# Mutating a nanobody against an Eggerthia catenaformis DUF5067 protein

The target was the DUF5067 domain-containing protein from Eggerthia catenaformis.

Target sequence: MKKILLILAILLTVGCSSKDNVKSEETYSLKEYHQIINKIQSGSVTPHKPYFQARLFYSSMNNSYRYDLIIDKPKGTYKNIKCLSYSSYKKDSYHPSLGLFDTKQYSLKSNYIDKGKSYYKGISLSGLVTKKSPLKCYFEYTDDTNQRKHFIFEVNYET

Starting nanobody, numbered sequentially along the chain: QVQLQESGGGLVQAGGSLRLSCAASGRTDSINLMGWFRKAPGKEREFVAAIVFGDGTTYYADSVKGRFAFSRDNAKNTVYLQMNSLKPEDTAVYYCVAESVYVDDDGRVDVIVYWGQGTQVTVSS

This is the structural model for those sequences.
């Protein structure tokens, strides 16, 4: 992270256009997606109390299931979220994500909604799987002290 | 509420070229990213290429860099994958994918991945 920020600062001071700024961000976003997948697959699950409500629902479809992972009712402030929902039984290769490939920012804050400042009520990620199972979710954010933090948690589905 | 239709697959000799198309319809204004994945027999589905709609950044799997070119027709909500210098190992069903990000009436951010039905590409030696 620190080395990437330094590289971006150098590019900005050389007067590089916003178009050419894409070089570092282009490779970083895809690299970051795969790094997140690797972290999830290594089994590094943080045994955390929920910082927010997370609910997982499955809907039956022909020979598959649609899941909906809902994250809302934040108990604190979570700025500039990067989030990915992961299933071992995915029908499709692409795992739903937020904040990895987007130029917009997404934030959650307790008892506060302001869409103009990118503070939303909650987040919902949907995907297709071959089998119902608990999901793993990677959640990264900036806290109130301006430090990036992340954790991986597991969500059991509602019955 | 996004439908994806792939076309342009077929049989081609090694070293040849094909151009895949994916037309998006429905609520296309929410599309954040479109891309291509492929599934070969006996292999897991793998990422091929993607384009981010906000800034036009393109991504390629290492196995296709320099041979495949991704492009977008903004006016038609259509993406193209130009596949050159094709190899037998490129044989697969190719799937168009779209990731939509939008805010509902309750202020919830919804992230939904849509998939096409796939188009077969076969590269003979």

All structures and binding outcomes here came from computational prediction, and none was measured.

## Step 1: N32V/V109I

With the starting nanobody as the template, N32V/V109I made predicted binding far weaker. N32 in CDR1 had rested against target D102. V109 in CDR3 had sat among target L98, Y106 and Y120, its backbone hydrogen-bonded to target strand residues G122 and S124. The mutant had no reliable pose. Isoleucine's extra carbon may have crowded that site, or valine may have suited the target aspartate poorly.

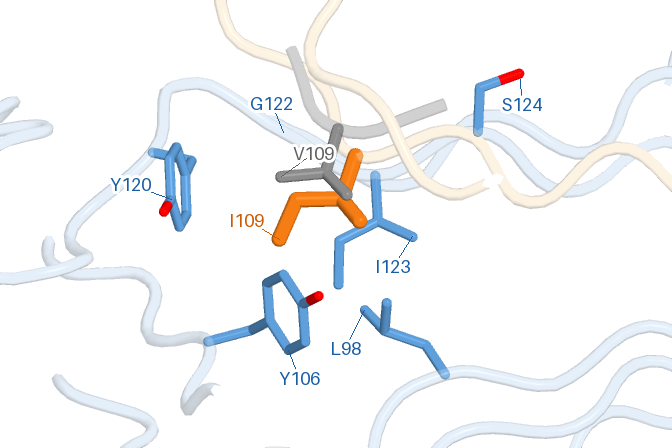
V109I overlaid on the template pose near target L98, Y106 and Y120, with the old side chain gray, the new one orange and target residues blue. Each close-up shows one of several predicted models, with close polar atoms joined by dashes; only those that persist from model to model count as bonds in the text.

## Step 2: R108N/V109H

The CDR3 pair R108N/V109H was strongly disfavored by the calculation. R108 had formed a salt bridge with target D72 and lain along target G122, I123 and S124, though close to the positive charges of target R55 and K121. The variant could not be placed with confidence. Asparagine cannot keep a salt bridge, and histidine presumably brought unwelcome bulk and polarity to V109's hydrophobic site.

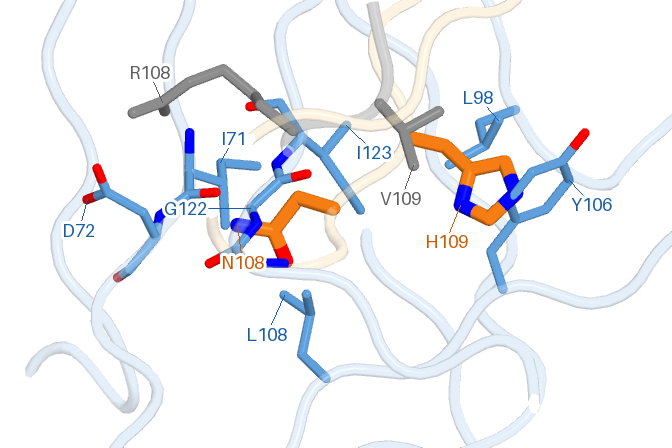
R108N/V109H overlaid on the template pose, with target D72, L98, Y106 and K121.

## Step 3: N32Y/Y59N

N32Y/Y59N was predicted to bind much worse. Y32 still touched target D102 and also reached target F101. In CDR2, however, Y59 had contacted target E26, S29, L30 and F101 and hydrogen-bonded to the E26 backbone, whereas N59 held no lasting contact.

The nanobody shifted, losing the R108 salt bridge and a hydrogen bond from framework R45 to the target K91 backbone. Removing the broad ring at 59 seemed the likelier cause, though it was not tested alone.

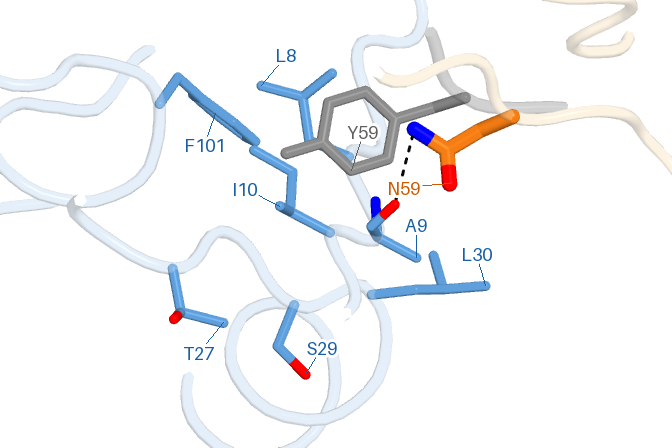
Y59N with target T27, S29, L30 and F101.

## Step 4: N32Q/V103S

By the score, N32Q/V103S was far inferior to the template. N32 had met target D102, and V103 in CDR3 had leaned on target K115 and Y120. No dependable complex emerged. Serine would offer those two residues less nonpolar surface, while the longer glutamine might have fitted poorly beside the aspartate.

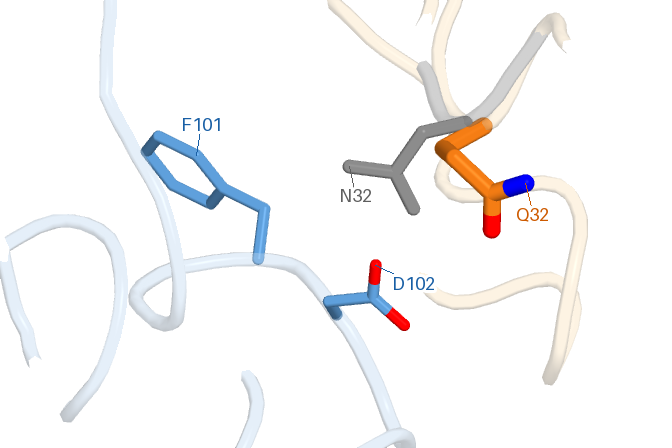
N32Q superimposed on the template pose beside target F101 and D102.

## Step 5: Y59N/E99I

Predicted binding was much weaker with Y59N/E99I. E99 in CDR3 had lain against target Y94, hydrogen-bonding to it and to the target S97 backbone. An isoleucine side chain can form neither bond, and the Y59 ring was gone again. Two patches probably suffered at once, although the new pose was too uncertain to show it.

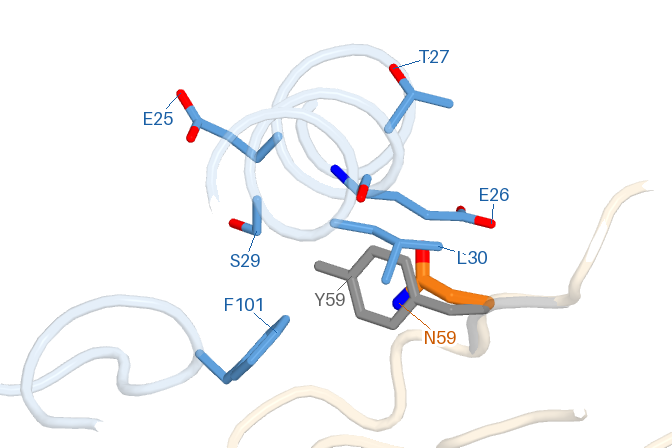
Y59N laid onto the template pose, with target E26, S29, L30 and F101.

## Step 6: R108T/I112S

The calculation heavily disfavored R108T/I112S. I112 in CDR3 had only grazed target R66 and S126, so R108 had more to lose. The mutant gave no trustworthy pose, but threonine was probably too short to replace arginine along the target strand or to reach target D72.

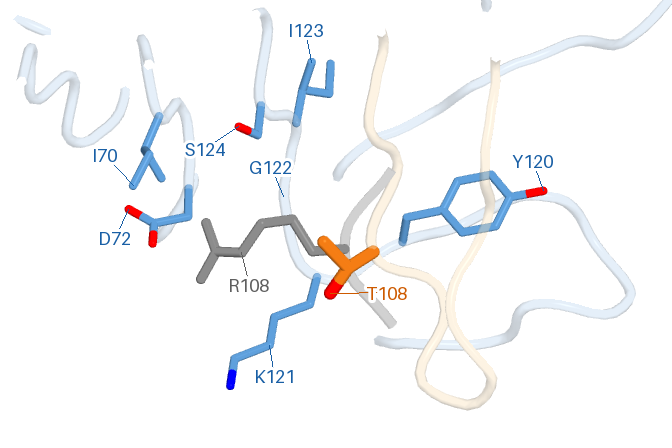
R108T overlaid on the template pose near target I70, D72 and K121.

## Step 7: V52T/D110N

V52T/D110N was predicted to bind better and became the template. In CDR2, T52 rested on target F101 as valine had, and in CDR3, N110 only brushed target S124 as aspartate had. These contacts did not explain the gain. Both mutations roughly preserved shape, one adding a hydroxyl and the other removing a negative charge, and neither could be credited alone.

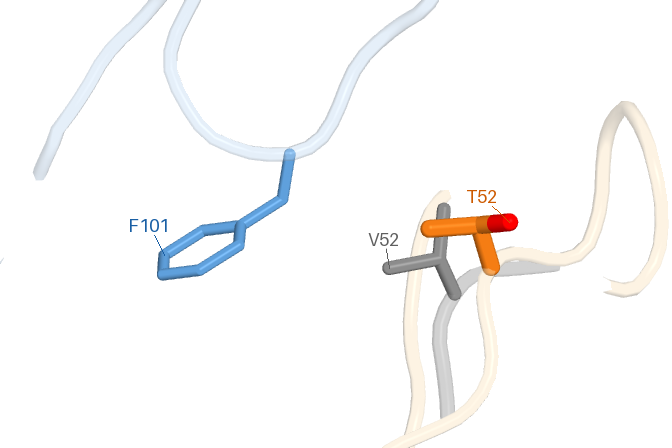
V52T beside target F101.

## Step 8: E99W/V101F

Against the new template, E99W/V101F scored as far inferior. E99 had hydrogen-bonded to target Y94, and its CDR3 neighbor V101 had touched target Y106. No convincing binding mode was found. Two large aromatics may have overfilled this part of the interface, besides displacing the glutamate's polar contact.

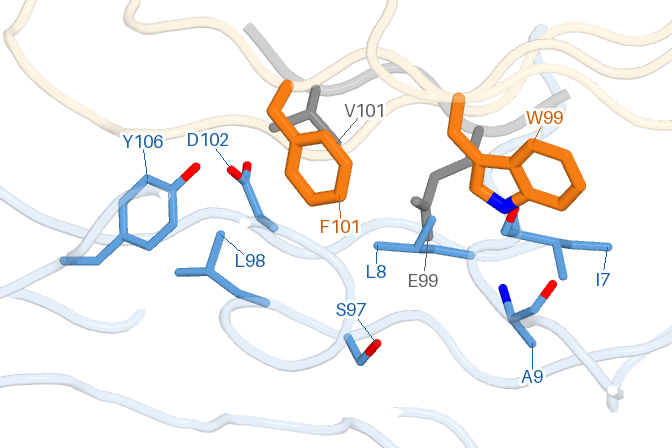
E99W/V101F with target S97, L98, D102 and Y106.

## Step 9: V109F/N110Q

V109F/N110Q sharply weakened predicted binding. N110 had made little contact, while V109 had supplied both hydrophobic packing and backbone pairing. The new contacts could not be read reliably. Phenylalanine kept the nonpolar character, so, as with isoleucine, the result hinted at limited room among target L98, Y106 and Y120.

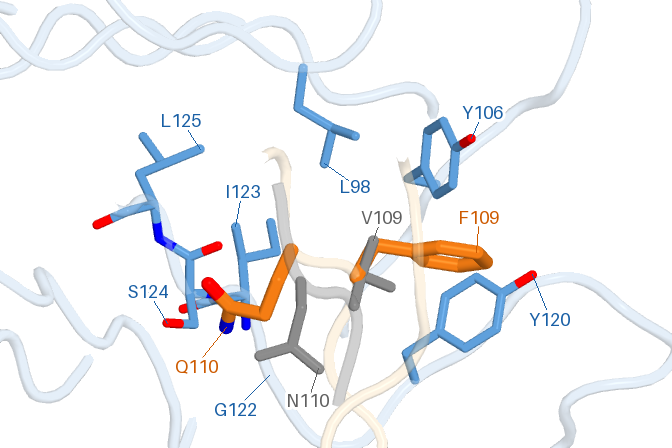
V109F/N110Q superimposed on the template pose, with target L98, Y106, Y120 and S124.

## Step 10: T52D/V111L

The T52D/V111L variant was predicted to bind far worse. D52 no longer held on to target F101. In CDR3, V111 had nestled against target S97, L98 and L125. Leucine kept only L98 of these, though its backbone bonds to target S124 and S126 survived.

The pose moved, bringing binder R108 to target I70 and binder W115 to target L128, but separating binder N32 from target D102 and binder L33 from target F101. Either a charge beside the phenyl ring or the longer side chain at 111 could have driven the shift.

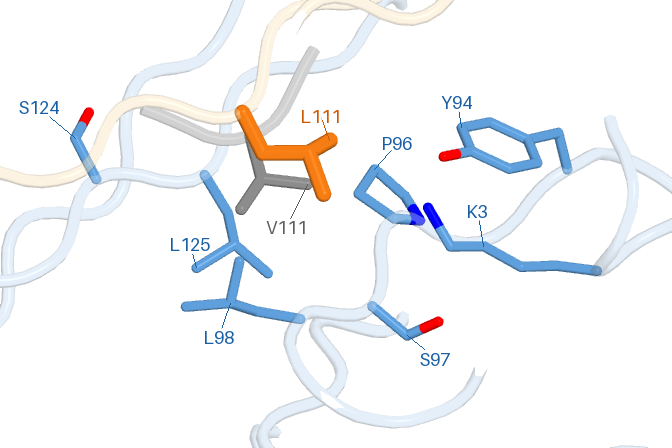
V111L with target P96, S97, L98 and L125.

## Step 11: T58P/V109D

T58P/V109D was disfavored by a wide margin in the calculation. T58 in CDR2 had made no stable target contact, although proline could have distorted the backbone there. Aspartate at 109 would put a charge against target L98, Y106 and Y120, where shedding water should be costly. With no credible pose, both explanations remained inferences.

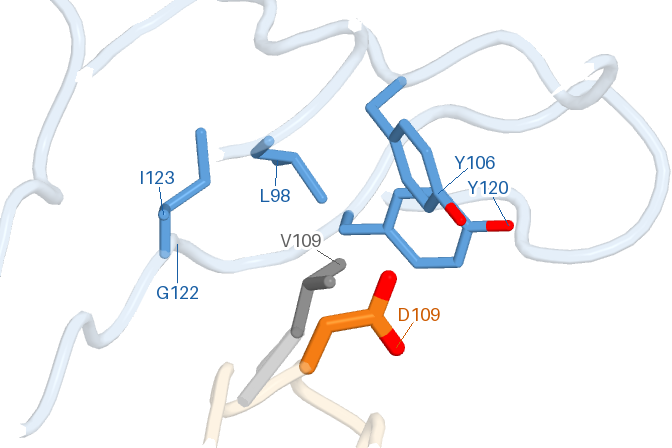
V109D laid onto the template pose among target L98, Y106 and Y120.

## Step 12: T52W/V111T

T52W/V111T came out far inferior by the score. Yet W52 touched target F101 and D102 and hydrogen-bonded to the F101 backbone. T111 kept the strand pairing, reached target P96 and bonded to the target S97 backbone. On the other side of the balance, it lost target L98, and binder N32 stopped packing against target D102. The added hydrogen bonds may not have repaid the lost packing or the burial of a hydroxyl.

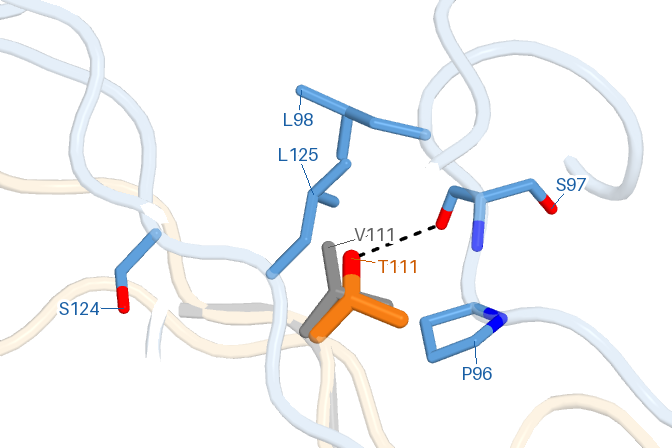
V111T with target P96, S97, L98 and L125.

## Step 13: T52M/R108E

Much weaker predicted binding followed T52M/R108E. T52 had contacted target F101, and R108 had paired with target D72. The mutant's placement was unresolved, but reversing the charge would be expected to turn that attraction into repulsion. The longer methionine may also have contributed.

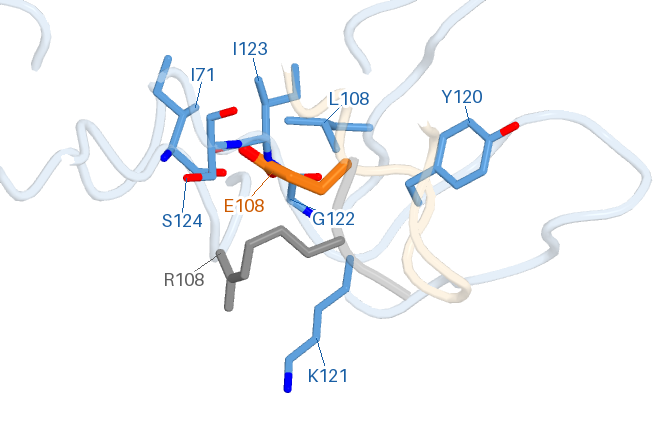
R108E overlaid on the template pose near target K121, G122, I123 and S124.

## Step 14: R108Y/I112N

The calculation favored R108Y/I112N, which joined V52T/D110N in the template. Y108 replaced the salt bridge to target D72 with a hydrogen bond and lay against target I70, D72, K121 and G122. Being neutral, it also avoided arginine's likely repulsion from target R55 and K121.

Where I112 had merely skimmed target S126, N112 hydrogen-bonded to target R66. Elsewhere, binder E99 gained a hydrogen bond to target S97, and the binder D104 backbone gained one to target K115. Both mutations made plausible contributions, which could not be separated.

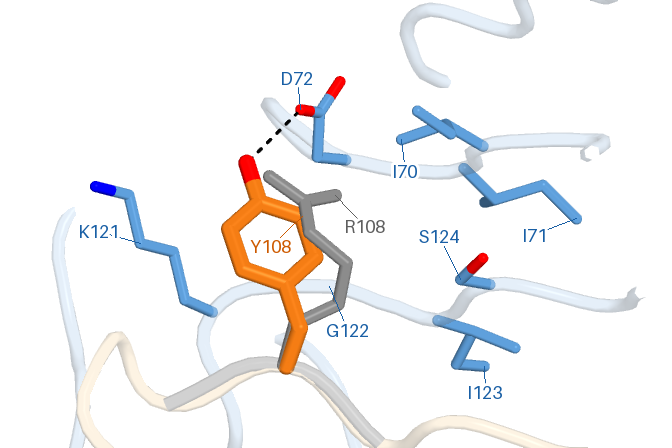
R108Y with target I70, D72, K121 and G122.

## Step 15: D106G/Y108E

D106G/Y108E was predicted to bind much worse than the updated template. D106 in CDR3 had only lightly met target K121, whereas Y108 had been closely engaged. No reliable pose resulted. Glutamate removed the ring and presumably faced the like charge of target D72, while glycine may have loosened the loop.

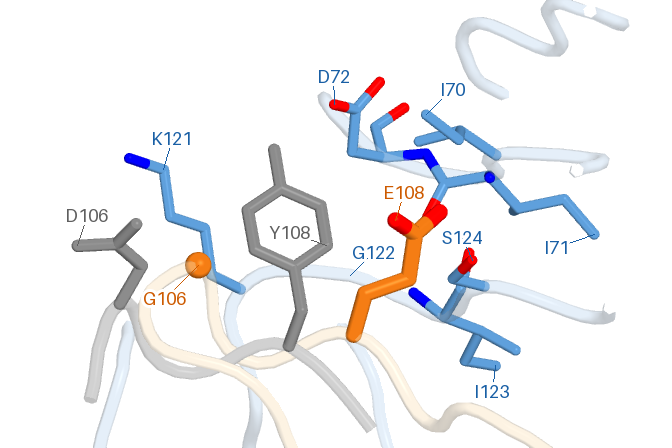
D106G/Y108E superimposed on the template pose, with target I70, D72 and K121.

## Step 16: G54W/Y108E

The score rated G54W/Y108E far inferior. G54 in CDR2 had lacked any persistent target contact, and the uncertain pose left tryptophan's effect unknown. Glutamate at 108 had now fared badly with three different partner mutations, suggesting that an acid was a poor match near target D72.

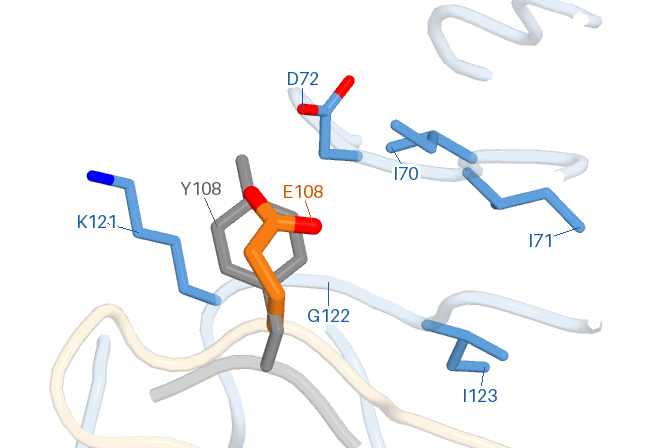
Y108E laid onto the template pose near target I70, D72, K121 and G122.

## The resulting design and the target's preferences

The best design was V52T/R108Y/D110N/I112N, from step 14. Its predicted binding was far stronger than the starting nanobody's, and its modelled interface was moderately confident.

Final sequence: QVQLQESGGGLVQAGGSLRLSCAASGRTDSINLMGWFRKAPGKEREFVAAITFGDGTTYYADSVKGRFAFSRDNAKNTVYLQMNSLKPEDTAVYYCVAESVYVDDDGYVNVNVYWGQGTQVTVSS

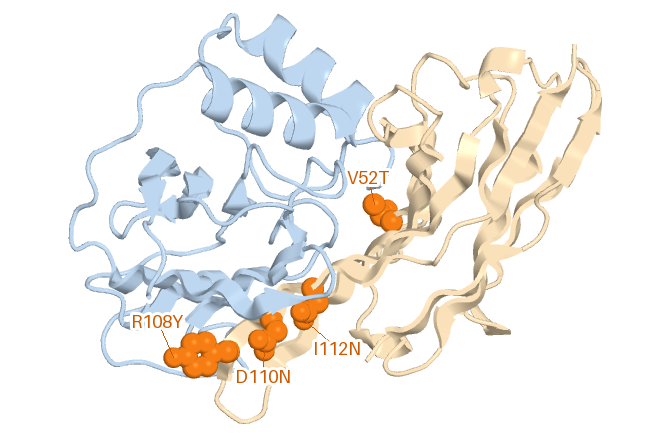
The final complex, with the target pale blue, the binder pale orange and side chains that differ from the start as orange spheres.

The predictions favored a CDR3 that paired with the target like an added strand, through backbone bonds from binder G107, V109 and V111 to target K121, G122, S124 and S126. Compact valines at 101, 103, 109 and 111 covered the patch around target L98, Y106, Y120 and L125. The preferred polar partners were glutamate at 99 for target Y94 and S97, tyrosine at 108 for target D72, and asparagine at 112 for target R66.

Outside CDR3, the favored design kept N32 against target D102, a small uncharged T52 against target F101, and aromatic Y59 against target Y28, S29 and L30. Framework F37, F47 and W115 added contacts but were never varied.

Because mutations came in pairs, the cautions remained tentative. The predictions argued against enlarging or adding polarity to the CDR3 valines, putting an acid or a short polar residue at 108, making 99 hydrophobic, removing the ring at 59, replacing N32, and adding bulk or negative charge at 52.